The target was the ribosomal protein S18 acetylase RimI-like enzyme from Deinococcus.

Target sequence: MPALAALMLDAYRGTVDFEEDATLEDARAELQRLMQGEYGTPLLGASRVAVLNGRVVGAVLLTRWGPEAFPFVAFTMTAAAFKGQGIALGAMEAVIAGLSAAGEDCLQLVVTTANTPAVRLYKRLGFQVVPPETPTPETNPTAN

Starting binder: QEEPDDTELLKISLSEFLRRAGLLEDPESFREFEERIRRRLRAAAEAAGAEGGEAEVLSVDDFLRQRR

In silico complex, binder last:
Amino acid sequence: MPALAALMLDAYRGTVDFEEDATLEDARAELQRLMQGEYGTPLLGASRVAVLNGRVVGAVLLTRWGPEAFPFVAFTMTAAAFKGQGIALGAMEAVIAGLSAAGEDCLQLVVTTANTPAVRLYKRLGFQVVPPETPTPETNPTAN
Amino acid sequence: QEEPDDTELLKISLSEFLRRAGLLEDPESFREFEERIRRRLRAAAEAAGAEGGEAEVLSVDDFLRQRR
């Protein structure tokens, strides 16, 4: 867990979702909330980490969210030194392949529209906007 | 000036994704993806100045199990 908390803090620095006062303790607490099911039941078997030379440089963390318990992306993270290199794209592709092999039909997420890099990643993967009558889960944490 | 925290719910069809990627909906497709991702990670490491390293994509379950 410490490596994932460090990755979370590093990955969100400089994004629109980043709280400037965020600490490693805040990241650990956030991961603990995910692990305890506050964002839906964790799907750790479908979640992926990218490791280079024993270091975690990327991760995609999944849960089951909503009344139908759809697979849901709670966090997509790339170490700052590796952004723009396709790490998050590759981790998401691995998630998608694993979910498909497990018989899942879809994957959903909520993105802050001002988070241009994340929006570009998801559109590149082929994510599409869901019509407005679908209940929206709480947004990813943001401190605006 | 204050910007609203606008969000959007996004969805992807997993079968459509695999079809567009040319991997067709078969069980071995995810293994091919993982091998491609390992190659992508190695290329990214070389671009960042880290050469000859090991690159892996693991489930979080496997990652946590290895650390026990």
């Amino acid at each position: 867990m410490p490596a994932l908390a460090a990755l979370m803090l590093d990955a969100y620095r400089g994004t629109v979702d980043f709280e400037e006062d965020a600490t490693l303790e805040d990241a650990r607490a956030e991961l603990q909330r995910l692990m305890q099911g506050e964002y839906g039941t964790p799907l750790l078997g479908a979640s992926r980490v990218a490791v280079l030379n024993g270091r975690v440089v990327g991760a995609v963390l999944l849960t089951r969210w909503g009344p139908e318990a759809f697979p849901f992306v709670a966090f997509t993270m790339t170490a700052a030194a590796f952004k723009g290199q396709g790490i998050a794209l590759g981790a998401m592709e691995a998630v998608i392949a694993g979910l498909s092999a497990a018989g899942e039909d879809c994957l959903q997420l909520v993105v802050t529209t001002a988070n241009t890099p994340a929006v570009r990643l998801y559109k590149r993967l082929g994510f599409q906007v869901v019509p407005p009558e679908t209940p929206t889960p709480e947004t990813n944490p943001t401190a605006n | 000036q204050e910007e609203p925290d606008d969000t959007e719910l996004l969805k992807i069809s997993l079968s459509e994704f695999l079809r567009r990627a040319g991997l067709l909906e078969d069980p071995e497709s995810f293994r091919e993806f993982e091998e491609r991702i390992r190659r992508r990670l190695r290329a990214a490491a070389e671009a960042a100045g880290a050469e000859g390293g090991e690159a892996e994509v693991l489930s979080v379950d496997d990652f946590l199990r290895q650390r026990r």

All structures and binding effects described here were computed, and it would take experiments to confirm them.

## Round 1: Phe30Ile and Ala45Ile

Mutating the binder with Phe30Ile and Ala45Ile left predicted binding about the same. Ile30 added target Ser100 to its contacts, and Ile45 reached beyond target Leu52 to Ala50 and Ile87. Losses elsewhere may have offset these gains, and the starting design remained the parent sequence.

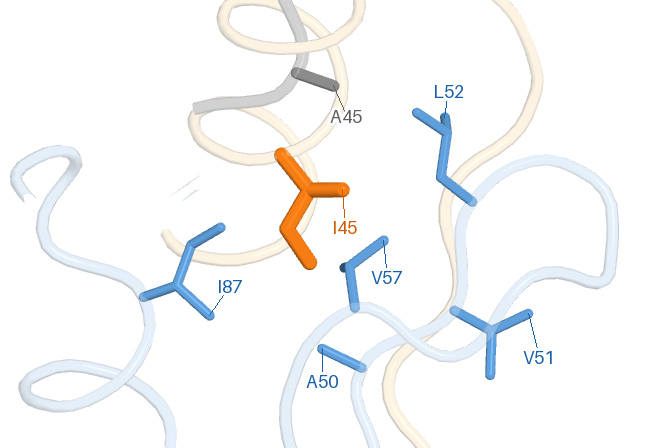
Ala45Ile near target Ala50, Leu52 and Ile87, with the old binder laid onto the new pose (old side chain gray, new orange, target blue). These views use one predicted model apiece and draw its polar contacts as dashes; the text counts only contacts that most of the models share.

## Round 2: Lys11Ser and Leu14Val

Lys11Ser with Leu14Val was neutral in silico and was not kept. Ser11 gave up target Cys106 and Val130, while Val14 lost target Glu104 and Cys106. Both retained their backbone hydrogen bonds, and Val14 still met the target's hydrophobic Ile96 and Leu99, which may explain the tolerance.

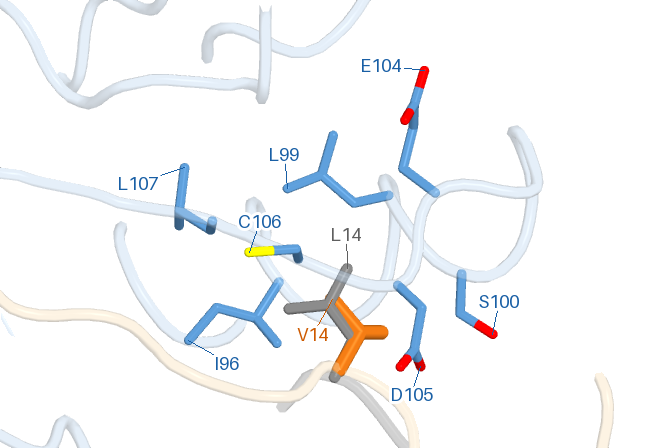
Leu14Val beside target Ile96, Leu99, Glu104 and Cys106.

## Round 3: Glu8Pro and Asp61Arg

Glu8Pro and Asp61Arg made no real difference to predicted binding, so the parent sequence stood. Position 61 lost a hydrogen bond to target Gly45, but Pro8 and Arg61 preserved their backbone bonds to target Val111 and Leu44, respectively. The main chain seemed to matter more here than side-chain charge.

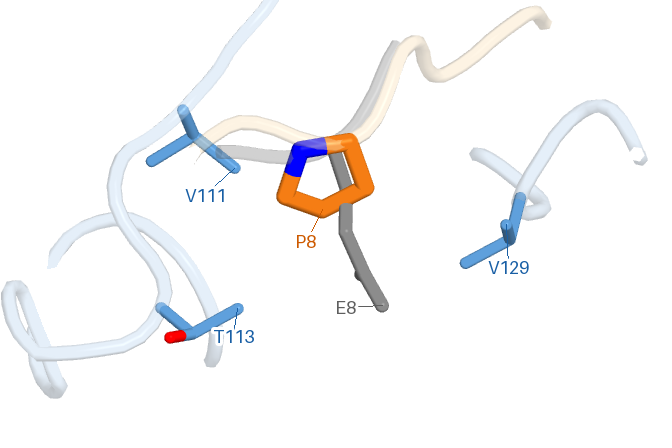
Glu8Pro with target Val111, Thr113 and Val129.

## Round 4: Ile37Val and Ala44Val

The variant carrying Ile37Val and Ala44Val outperformed the parent sequence in silico, and both mutations were carried forward. In the binder's second helix, Val37 stayed against target Gly90 and Glu93 but released Ala94. Val44 exchanged target Ile87 for Leu52, and binder Ala45 gained a backbone hydrogen bond to target Asn53. Redistributing hydrophobic bulk may have seated the helix better, though neither mutation was tested alone.

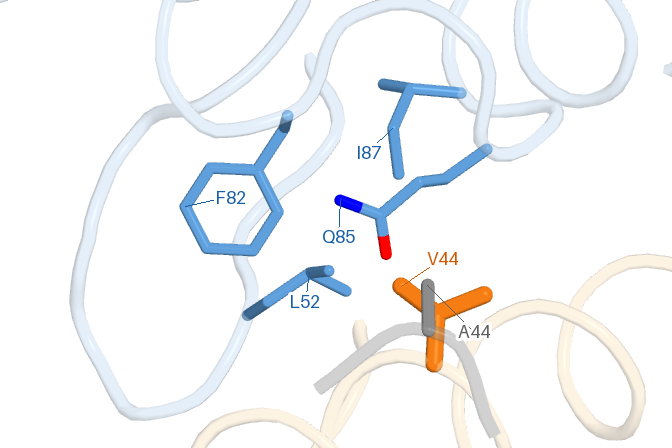
Ala44Val among target Leu52, Phe82, Gln85 and Ile87.

## Round 5: Glu8Ala, Ile12Val and Val37Ala

Predicted binding was weaker with Glu8Ala, Ile12Val and Val37Ala. Each shortened side chain lost target partners: Thr113 for Ala8, Glu93 for Ala37, and packing with Leu107 and Leu125 for Val12. The backbone hydrogen bonds at binder positions 8 and 12 survived, suggesting that thinner packing was the cost.

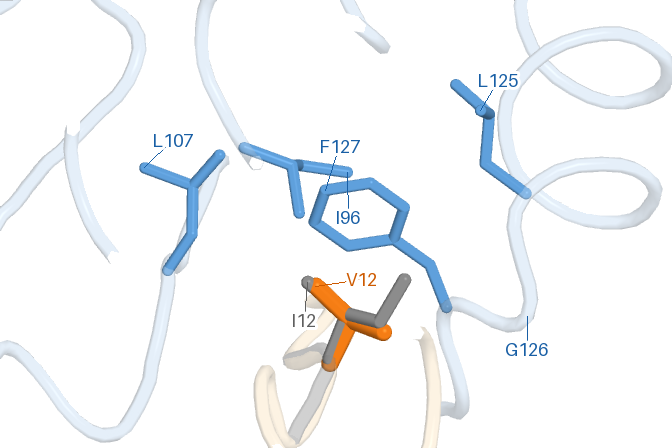
Ile12Val near target Leu107, Leu125 and Phe127.

## Round 6: Leu14Ile, Phe17Tyr and Phe63Tyr

Leu14Ile, Phe17Tyr and Phe63Tyr produced a poorer predicted binder. Ile14 kept leucine's partners, Tyr17 added a hydrogen bond to target Glu93, and Tyr63 traded target Val51 for Leu4. These contacts did not readily explain the decline, although placing hydroxyl groups against hydrophobic surfaces can carry a penalty.

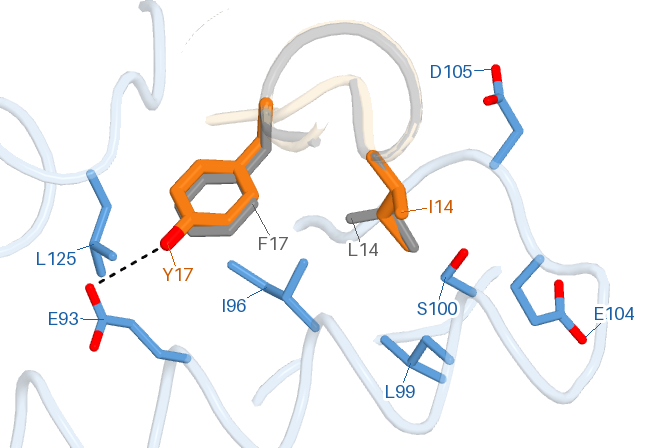
Leu14Ile and Phe17Tyr with target Glu93, Ile96, Leu99 and Leu125.

## Round 7: Leu10Phe, Phe33Tyr and Glu54Gln

The combination of Leu10Phe, Phe33Tyr and Glu54Gln was computed to be unfavorable. In the binder's first strand, Phe10 gained target Lys123 and lost Gln128, while Tyr33 and Gln54 kept their predecessors' contacts. A rigid ring may have fitted the leucine's site less well, but the binder's second helix also lost contacts, leaving the cause uncertain.

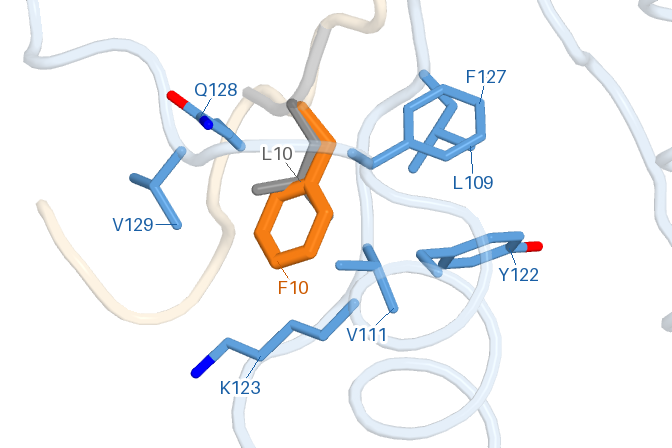
Leu10Phe among target Leu109, Tyr122, Lys123 and Phe127.

## Round 8: Ala45Val and Ala55Lys

With Ala45Val and Ala55Lys, predicted binding was far weaker. Binder Ala45 had rested against target Leu52 and hydrogen-bonded to Asn53, while binder Ala55 had only grazed target Val51 and Leu52. The variant could not be placed reliably on the target, so its contacts were unknown. Bulk at position 45 alone seemed an unlikely explanation, since the earlier parent sequence had tolerated isoleucine there.

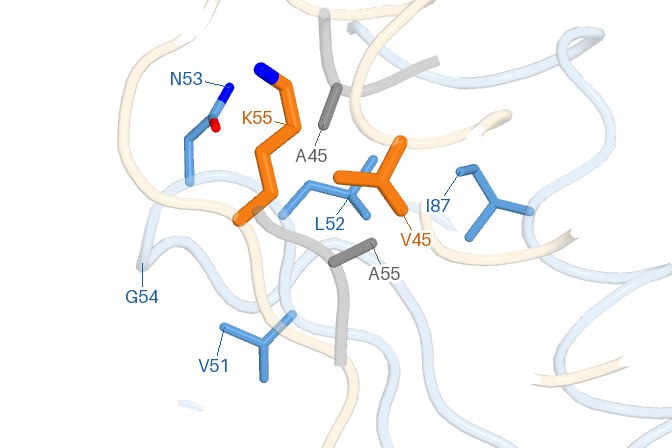
Ala45Val and Ala55Lys laid onto the earlier design's pose, near target Val51, Leu52 and Asn53.

## Round 9: Leu9Val and Phe17Glu

Leu9Val plus Phe17Glu underperformed badly in silico. Val9 maintained leucine's interactions with target Val130. In the binder's first helix, however, Phe17 had covered target Ile96, and Glu17 found no lasting partner. Putting a charge in place of that hydrophobic ring was the likelier problem.

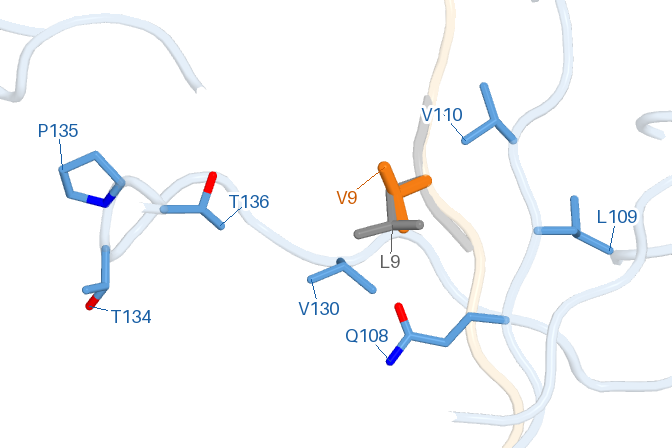
Leu9Val beside target Gln108, Val110 and Val130.

## Round 10: Leu14His and Phe33Met

Leu14His and Phe33Met gave a much poorer predicted binder. Leu14 had touched target Ile96, Leu99 and the stretch from Glu104 to Cys106. His14 touched only target Asp105 and lost the backbone hydrogen bond to it, while Met33 lost target Ala97. Polar histidine probably suited the hydrophobic site poorly, though methionine may have contributed.

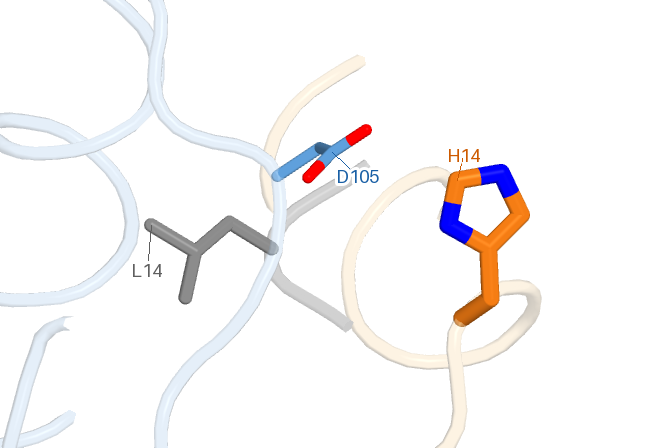
Leu14His by target Asp105, with the old binder laid onto the new pose.

## Round 11: Val37Tyr and Glu56Val

Val37Tyr and Glu56Val weakened predicted binding. Val56 kept the backbone pairing with target Val51. Tyr37 left target Glu93 and reached Ala50, Ile87 and Ala91, while binder Phe30 slipped off target Ser100 and Ala101. Despite a new hydrogen bond to the target's Ile87 backbone, the large ring may have displaced the binder helix.

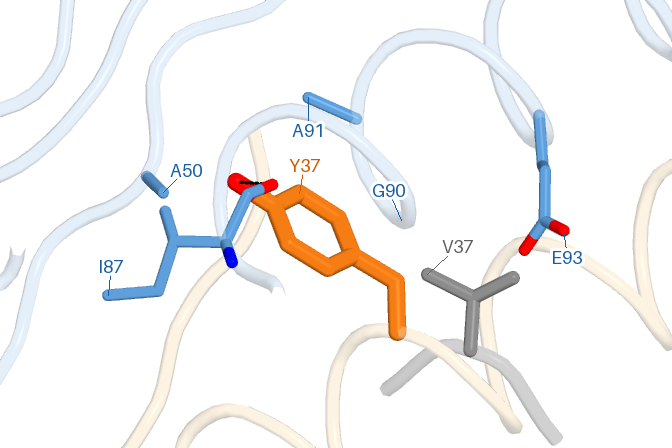
Val37Tyr among target Ala50, Ile87, Gly90 and Ala91.

## Round 12: Leu9Met and Arg40Leu

Leu9Met with Arg40Leu roughly matched the parent sequence in silico and was not adopted. Met9 added contacts with target Leu109 and Val110, while Leu40 touched target Gly86 in place of arginine's salt bridge to Glu93. Either that bridge contributed little or the new packing compensated for it.

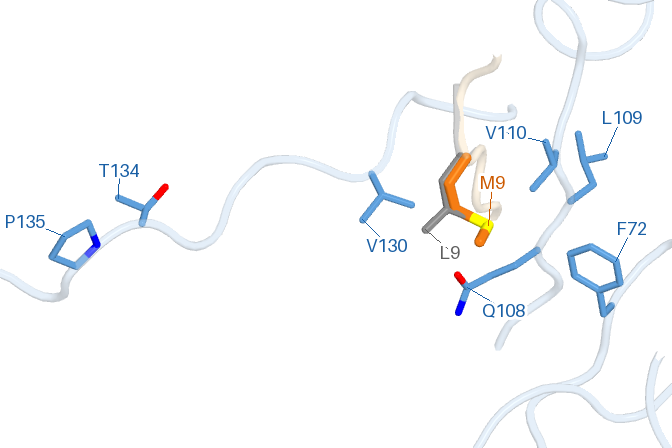
Leu9Met next to target Leu109, Val110 and Val130.

## Round 13: Leu9Phe, Phe30Ile and Leu41Gly

Together, Leu9Phe, Phe30Ile and Leu41Gly were computed to be strongly unfavorable. Phe9 extended to target Val110, Pro132 and Thr136, but Ile30 lost target Ser100, and Gly41 no longer reached target Ile87. Glycine was the leading suspect, because it both removes a hydrophobic side chain and tends to destabilize helices.

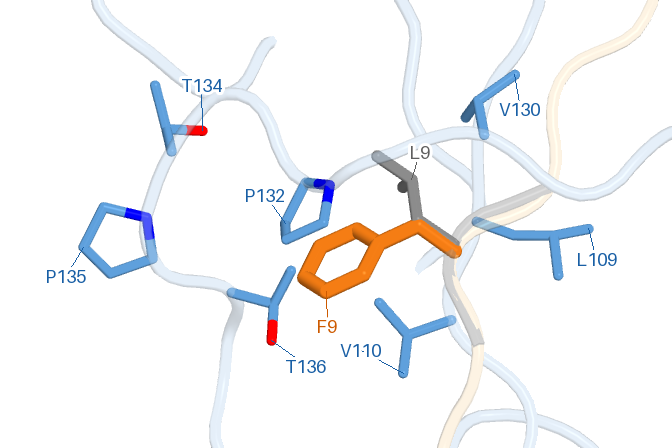
Leu9Phe with target Val110, Val130, Pro132 and Thr136.

## Round 14: Leu14Phe and Phe30Leu

Leu14Phe and Phe30Leu made a better predicted binder, which became the parent sequence. Phe14 retained all of leucine's partners and added target Ser100 and Leu107. Leu30 lay against target Ser100 and Ala101, as phenylalanine had. Fuller hydrophobic packing at binder position 14 was a plausible reason, although the two effects were not separated.

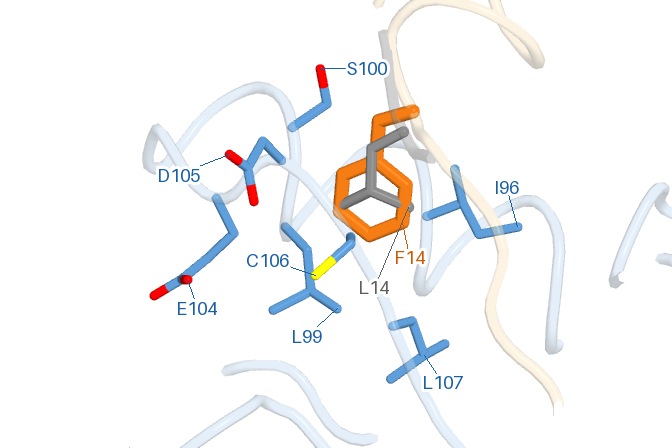
Leu14Phe among target Ile96, Leu99, Ser100 and Leu107.

## Round 15: Phe14Trp and Phe17Gly

Predicted binding became much weaker after Phe14Trp and Phe17Gly. Trp14 held the same partners and added a hydrogen bond to the backbone of target Glu104, whereas Gly17 lost target Ile96. As in round 9, removing the binder's ring at position 17 looked costly, though tryptophan's bulk could not be ruled out.

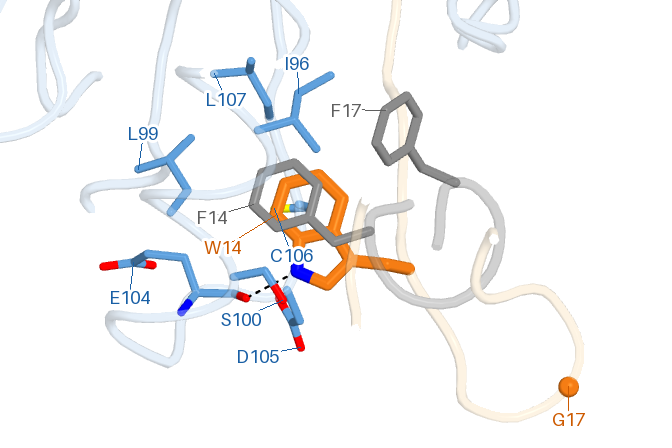
Phe14Trp and Phe17Gly near target Ile96, Leu99 and Glu104.

## Round 16: Lys11Arg, Glu32Ala and Arg36Gln

Lys11Arg, Glu32Ala and Arg36Gln strengthened predicted binding, and all were kept. Arg11 preserved lysine's contacts and added a hydrogen bond to target Gln108, which binder Leu9 now also touched. Arginine's guanidinium group, a versatile hydrogen-bond donor, may have helped. Binder positions 32 and 36 had no persistent target partners before or after, but could have acted through helix stability.

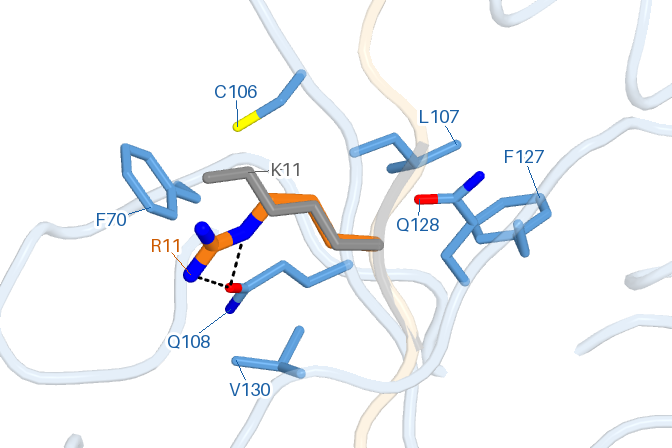
Lys11Arg beside target Cys106, Gln108, Gln128 and Val130.

## What the predictions favored

The best design came from round 16 and was a far better predicted binder than the start. It carried Lys11Arg, Leu14Phe, Phe30Leu, Glu32Ala, Arg36Gln, Ile37Val and Ala44Val.

Final binder: QEEPDDTELLRISFSEFLRRAGLLEDPESLRAFEEQVRRRLRAVAEAAGAEGGEAEVLSVDDFLRQRR

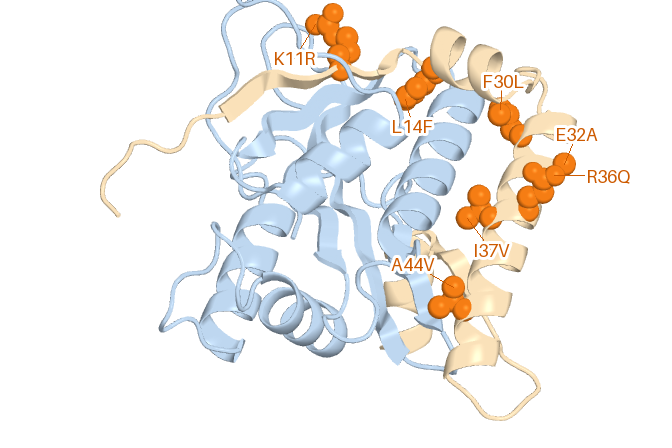
The final complex, with the target pale blue, the binder pale orange and side chains changed from the start as orange spheres.

The modelled interface rested on backbone pairing, with binder residues 8 to 12 running between the target strands around Leu109 and Gln128, and binder residues 56 and 58 bonding to target Val51 and Val49. Along the binder's first strand, the predictions favored leucine at 10, arginine at 11 and isoleucine at 12.

Against the target surface around Ile96, they favored phenylalanine at binder positions 14 and 17. The binder's second helix did best with moderately sized aliphatic residues (Leu30, Val37, Leu41 and Val44) alongside Phe33.

Because mutations always came in groups, individual preferences remained inferences. On that basis, the predictions argued against histidine at binder position 14, charge or glycine at 17, alanine or tyrosine at 37, glycine at 41, and pairing Val45 with Lys55. Overall they favored snug hydrophobic packing around intact backbone hydrogen bonds.